The target is a bacterial toxin, with the sequence: MPLFTLTKRALEDLREIGRYTQGRWGREQRRTYLVQLDRCFRALAENPNQGERLDRVRPGYRKYPTGRHVIYYRTQSPGMIEIVRVLHERMDIETHL

The starting binder is a nanobody, numbered sequentially along its chain: QWQLVESGGGLVQAGGSLRLSCTASGRSIEDYIMGWYRQTAGNEREWVAFITLVGMTAYADSVKGRFTISRDNAKNTVYLQMNSLKPEDTAVYYCARLRVSDDSDYLRDYWGQGTPVTVSS

Modelled complex:
């Protein structure tokens, strides 16, 4: 079983990140950054509590910063997390989450 | 230019399993997000699953836990393992590349001809 899955919105976020990264630094850097995000998602799945709780904004959600982005996720079932959004660190969470 | 060929569909009883394949020619899949959609008669195609170029996956709620998407870049092929099939899964299944553009984010470049799946009760 996978340790994590993406929502459709999180997939869309990753596509935009990939487009931006490729446009700025090329395909190799796009792949490198997406690999780094994948490793981060796996680490969060192994220890979900390492992200900051967002109970005031979105009960049940956590956030974890990495690179230029913040990962928003929740536990979907025992042993699996759901990556809900991956937003740029400067985005207003209340209007985008 | 892409050519996508889906295969592996057929008739199966409820509770059974099928593995669909989508083999690409013309371009490698290794740098693309690939996906599966399905369509029943009289309805729009609905998203089923996506897999990123690095192996991250996303699934529609209706198939989570039952379906698994995977890729084999060496064979230029994407798979959909479908377990615990239900009559509601009856559809023509299509493989596609997920496209991003400035104004039309989800236009696919190519659909294959599709592979029909029928799940009998």
């Amino acid at each position: 079983m996978p340790l994590f899955t993406l929502t459709k919105r999180a997939l869309e976020d990753l596509r935009e990140i990939g487009r931006y990264t490729q446009g700025r630094w090329g395909r190799e850097q796009r792949r490198t950054y997406l690999v780094q995000l994948d490793r981060c998602f796996r680490a969060l799945a192994e220890n979900p509590n390492q992200g900051e709780r967002l109970d005031r904004v979105r009960p049940g959600y956590r956030k974890y910063p990495t690179g230029r982005h913040v990962i928003y996720y929740r536990t979907q079932s025992p042993g699996m997390i759901e990556i809900v959004r991956v937003l740029h660190e400067r985005m207003d969470i209340e209007t985008h989450l | 230019q892409w050519q996508l060929v889906e295969s592996g569909g057929g008739l199966v009883q409820a509770g059974g399993s099928l593995r669909l394949s989508c083999t690409a020619s013309g371009r490698s899949i290794e740098d693309y997000i690939m996906g599966w959609y399905r369509q029943t008669a009289g309805n729009e195609r609905e998203w089923v699953a996506f897999i990123t170029l690095v192996g991250m996956t996303a699934y529609a709620d209706s198939v989570k836990g039952r379906f698994t998407i995977s890729r084999d870049n060496a064979k230029n092929t994407v798979y959909l393992q479908m377990n615990s099939l239900k009559p509601e899964d009856t559809a023509v299944y299509y493989c596609a590349r997920l496209r991003v553009s400035d104004d039309s984010d989800y236009l696919r470049d190519y659909w294959g001809q599709g592979t029909p799946v029928t799940v009998s009760s």

All structures and effects described here are predictions from computation, and none has been tested by experiment.

The first step, D31G in the binder's CDR1, is predicted to destabilize the complex severely. In the starting design, D31 forms salt bridges with target R27 and R31 and a backbone hydrogen bond to target R30. With glycine, the nanobody can no longer be placed reliably on the toxin, probably because this arginine-rich helical patch loses its complementary charge. The starting design remains the template, the design on which the next mutation is made.

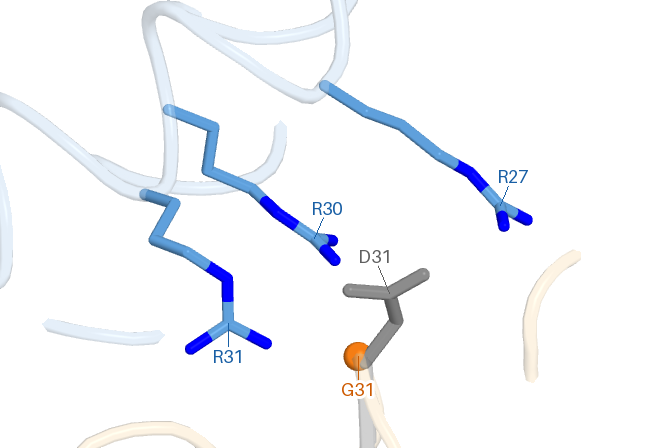
D31G is overlaid on the template's pose beside target R27, R30 and R31, with the old side chain in gray, the new residue in orange and the target residues in blue. In every panel, a dashed line is a polar contact in that particular model; some don't hold up in repeat predictions, and the text doesn't count them.

L98F, in CDR3, ranks far worse than the template and is set aside. The leucine rests against target R15, whose long aliphatic stem offers a nonpolar surface. The phenylalanine variant has no dependable binding pose, which suggests that a larger, rigid ring fits this space poorly.

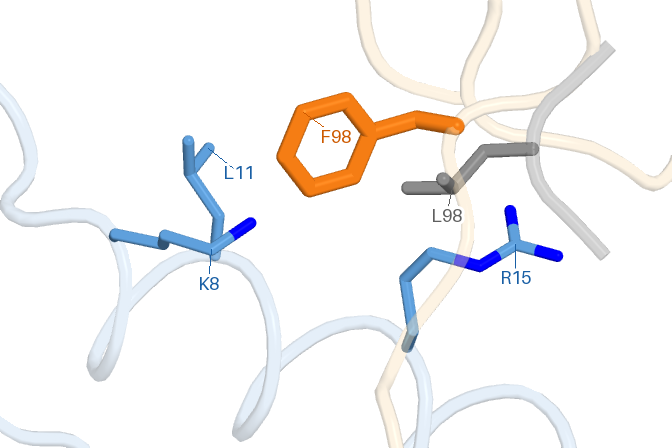
L98F is shown with target K8, L11 and R15.

For D102I, also in CDR3, the predicted effect is strongly negative. D102 only grazes target R19, yet with isoleucine the binding geometry becomes uncertain. So slight a contact does not explain the result, although the aspartate may support the loop's shape or offset nearby positive charge.

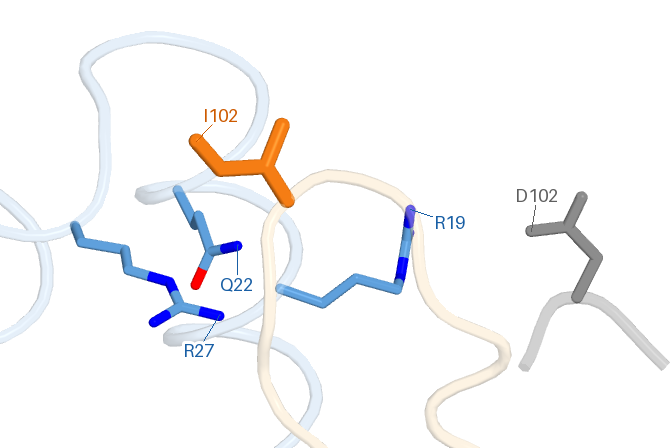
D102I is overlaid on the template's pose near target R19, Q22 and R27.

The CDR2 mutation V54T greatly reduces predicted binding. Valine lies against target L34 and V35, a hydrophobic patch on a helix, whereas the variant finds no well-defined placement. Threonine has nearly the same shape as valine, so the likely cost is the burial of a hydroxyl group where a methyl group sat.

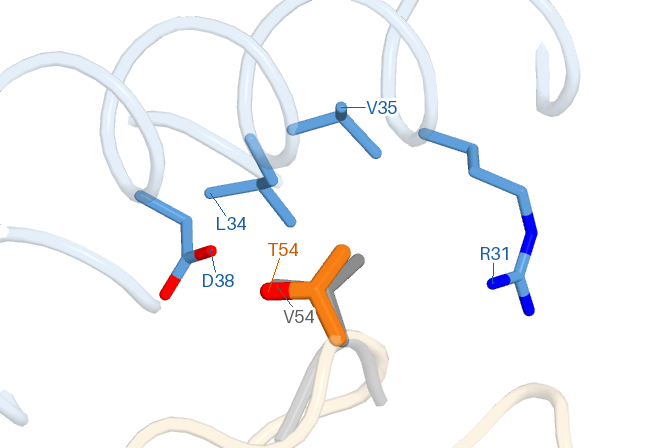
V54T is superposed on the template's pose with target R31, L34, V35 and D38.

V100W, in CDR3, is predicted to stabilize the complex greatly. Valine reaches only target R15, while tryptophan keeps that contact and extends to target G18, R30 and L34. Because glycine has no side chain, G18 plausibly leaves a hollow on its helix that the broad indole ring can cover. Elsewhere, binder L53 gains contact with target R31, and binder R99 forms a backbone hydrogen bond to target R15. This variant becomes the template.

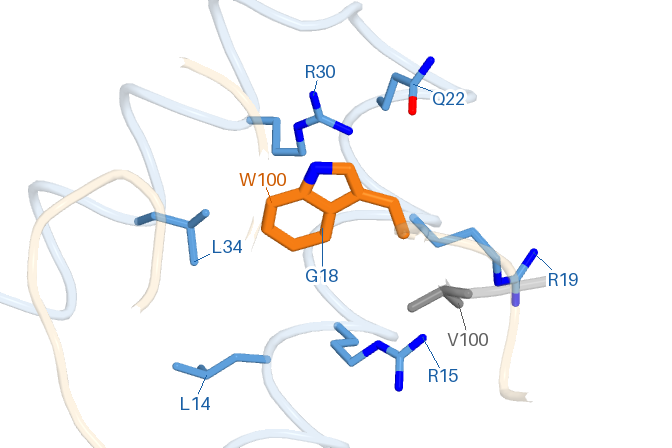
V100W is shown with the previous binder laid onto the new pose, among target L14, R15, G18, R19, Q22, R30 and L34.

With the CDR2 mutation F50S, predicted binding is improved. Phenylalanine sits against target L11, which the serine only brushes, and binder M56 gains contact with target L34. One interpretation is that removing the ring lets CDR2 settle more favorably, outweighing the lost local packing. F50S is carried forward together with V100W.

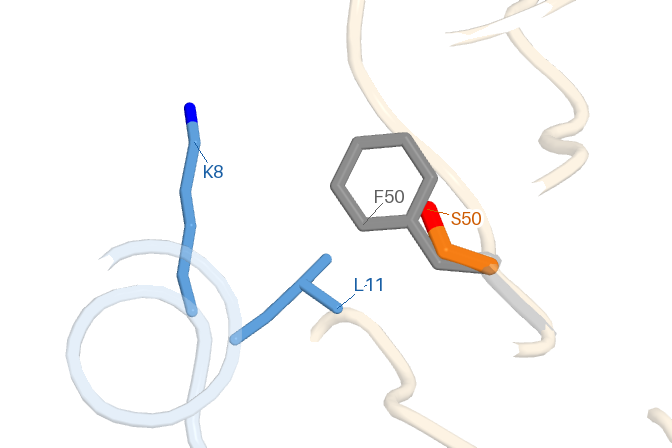
F50S is shown beside target K8 and L11.

The next step, A58M in CDR2, has a strongly negative predicted effect. The alanine methyl group fits against target L6 and L11, and with methionine no reliable arrangement of the complex emerges. The space appears too shallow for a long side chain, even a flexible and hydrophobic one.

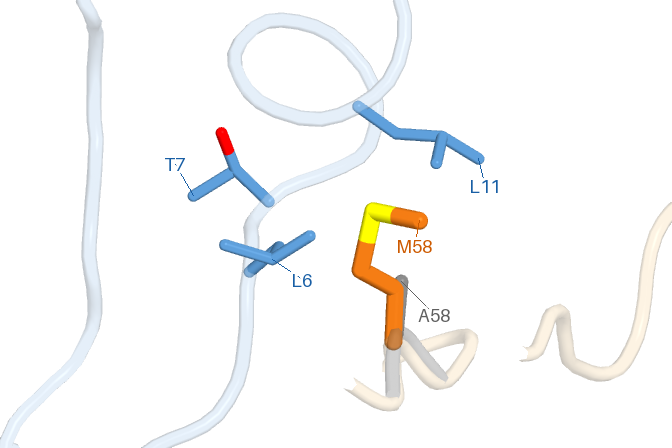
A58M is overlaid on the template's pose beside target L6, T7 and L11.

At the same position, A58L ranks far worse than the template. Although larger than alanine, leucine makes only marginal contact with target L6 and L11, and the backbone hydrogen bond from binder R99 to target R15 is lost. Taken with the methionine result, this suggests that added bulk here prevents the partners from seating closely. A58 is retained.

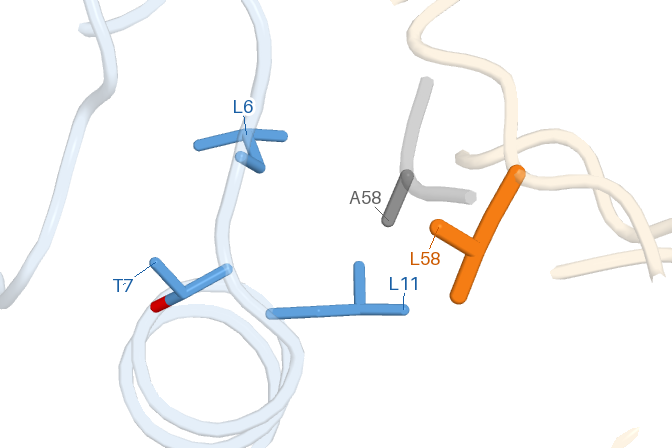
A58L is shown with target L6, T7 and L11.

T57N, at the neighboring CDR2 position, leaves predicted binding essentially unchanged. Both residues form a backbone-to-backbone hydrogen bond with L6 on a target strand, an interaction that need not depend on the side chain. Relative to the current template, the variant adds a backbone hydrogen bond between binder D31 and target R30, and contact between binder L98 and target R15. These bring no evident advantage, and T57 stays.

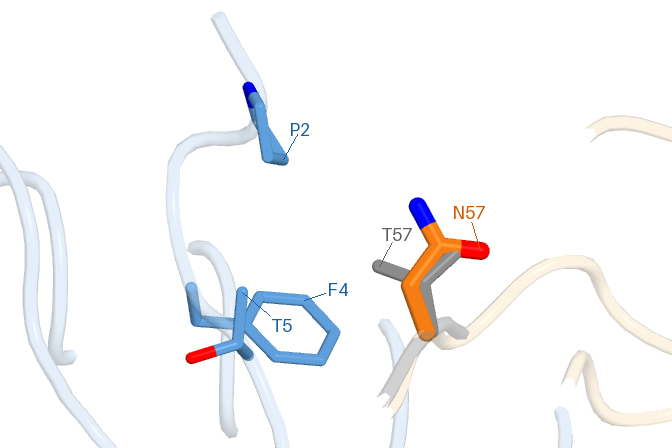
T57N is shown near target P2, F4 and T5.

The predicted effect of R99Y, in CDR3, is neutral. Tyrosine preserves the backbone hydrogen bond that arginine makes to target R15. A main-chain role would explain why exchanging a charged side chain for an aromatic one matters so little. The mutation is not adopted.

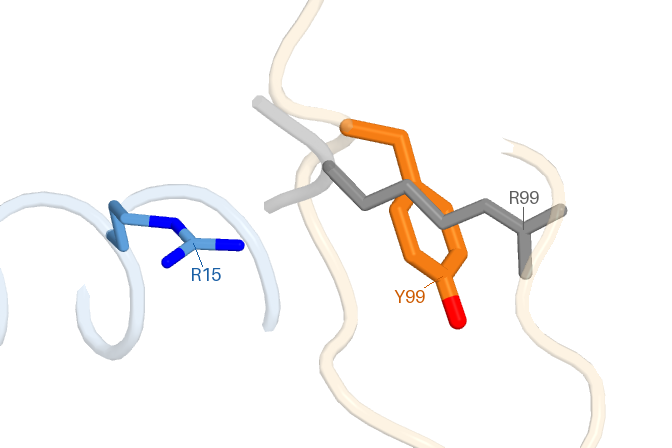
R99Y is shown next to target R15.

S101V, further along CDR3, ranks about level with the template. Serine lies against target R19, whereas valine makes no persistent contact with the toxin. The serine's contact therefore seems to contribute little, and the template stays as it is.

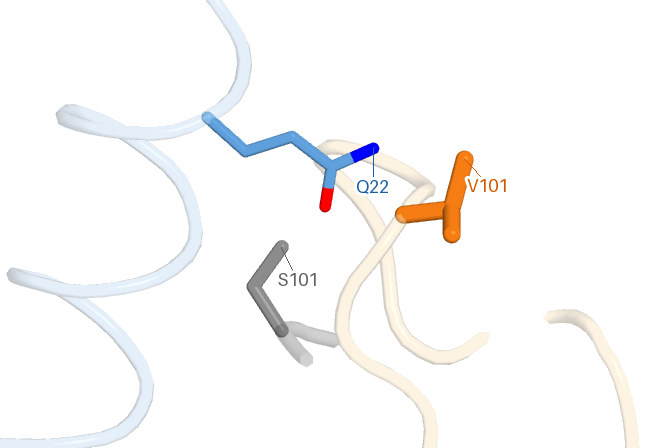
S101V is shown near target Q22, with the previous binder laid onto the new pose.

In CDR1, D31W sharply reduces predicted binding. The template's aspartate forms a salt bridge with target R31, and the tryptophan variant cannot be positioned with any certainty. Since both a minimal and a very large replacement fare badly, the loss of negative charge is the simplest shared explanation.

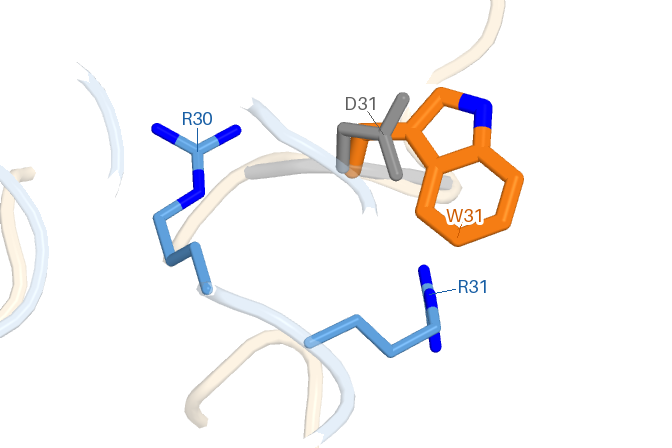
D31W is superposed on the template's pose with target R30 and R31.

I33W, in the same loop, is predicted to destabilize the complex markedly. Isoleucine contacts target R15, while tryptophan spreads across target L11, L14 and R15. The wider contact does not account for the outcome, though the ring may crowd a region that is already closely fitted. I33 is kept.

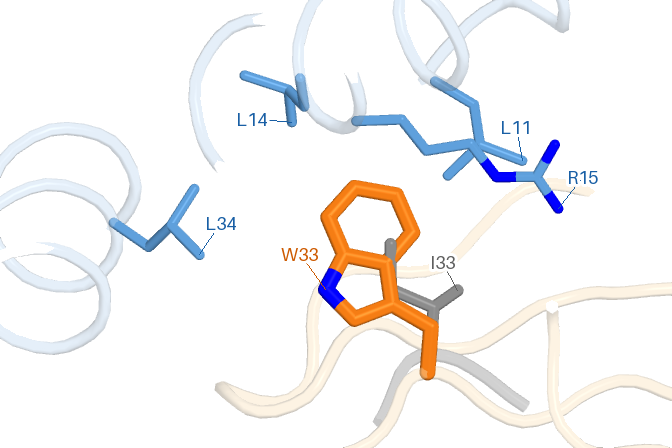
I33W is shown among target L11, L14, R15 and L34.

The CDR2 mutation V54N ranks far worse than the template. Valine rests on target L34, and with asparagine the model yields no trustworthy pose. As with threonine, the probable cause is a polar group facing a hydrophobic surface that cannot replace its hydrogen bonds to water.

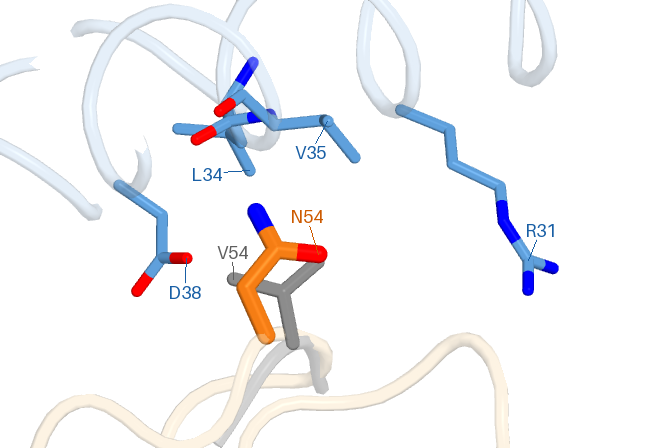
V54N is shown with target R31, L34, V35 and D38.

With S101R in CDR3, predicted binding stays about the same. Arginine makes only glancing contact with target R19, against which serine sits more closely. Its long side chain may turn toward solvent, which would explain why a positive charge is tolerated so near the target's arginines. The template keeps its serine.

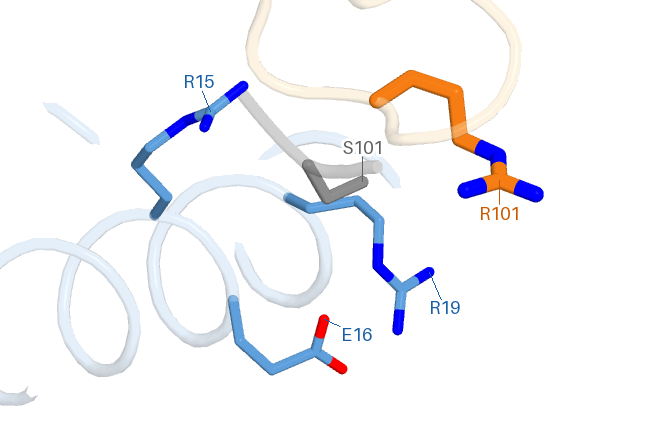
S101R is shown beside target R15, E16 and R19.

At the same site, S101G has a positive predicted effect. The serine's contact with target R19 gives way to a backbone-to-backbone hydrogen bond between G101 and target R15, and binder L98 regains its contact with that arginine. Valine and arginine both make little difference here, so the benefit plausibly comes from glycine's backbone freedom, which could let the loop approach the helix more closely. The mutation is kept.

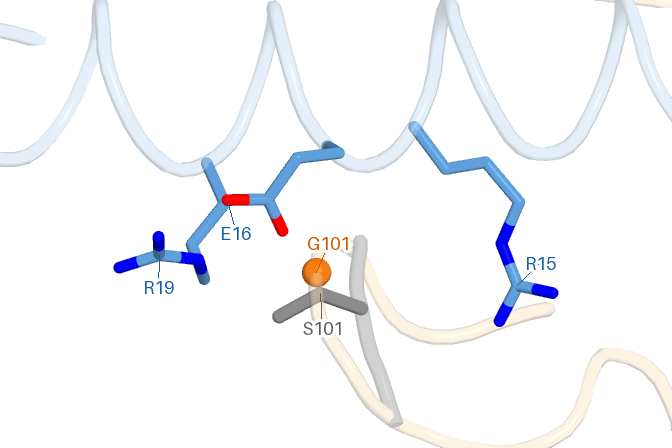
S101G is shown beside target R15, E16 and R19.

The best design of the series combines F50S, V100W and S101G. It ranks far better than the starting design, and its interface is predicted with confidence. Its sequence is: QWQLVESGGGLVQAGGSLRLSCTASGRSIEDYIMGWYRQTAGNEREWVASITLVGMTAYADSVKGRFTISRDNAKNTVYLQMNSLKPEDTAVYYCARLRWGDDSDYLRDYWGQGTPVTVSS

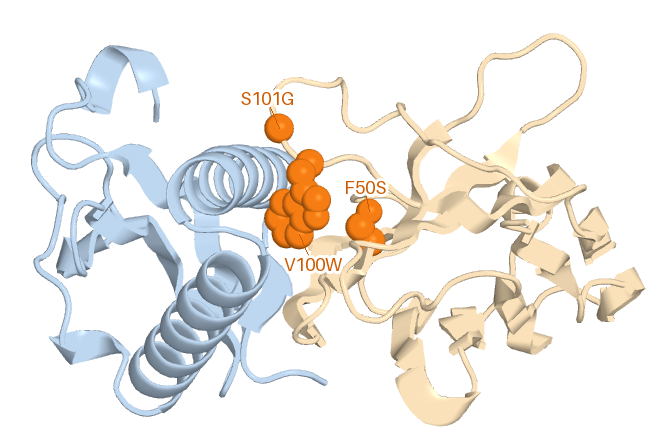
The whole final complex is shown with the target in pale blue, the binder in pale orange and the mutations F50S, V100W and S101G as orange spheres.

Against this toxin, the predictions favor a binder that covers the helical surface around target R15 and L34 while pairing with the strand at target L6. In CDR3, they favor a large aromatic residue at position 100, reaching from target R15, G18 and R19 across to R30 and L34, followed by glycine at 101. Target R15 is a focus of the modelled interface, meeting the aliphatic side chains of binder I33 and L98 and the backbone at binder positions 99 and 101. In CDR1, aspartate is preferred at 31, opposite target R31.

In CDR2, the preference is for nonpolar valine at 54, small alanine at 58, and serine over phenylalanine at 50. Binder M56 occupies a largely hydrophobic site that includes target F4, L6, L14, L34 and F41, while framework W47 meets target K8 and framework K64 pairs with target E82, although these positions are not varied here. Binder positions 57 and 99, which bond through the backbone, tolerate the substitutions tried. The predictions disfavor removing the aspartates at binder positions 31 and 102, placing a polar group at 54, and adding bulk at 33, 58 or 98.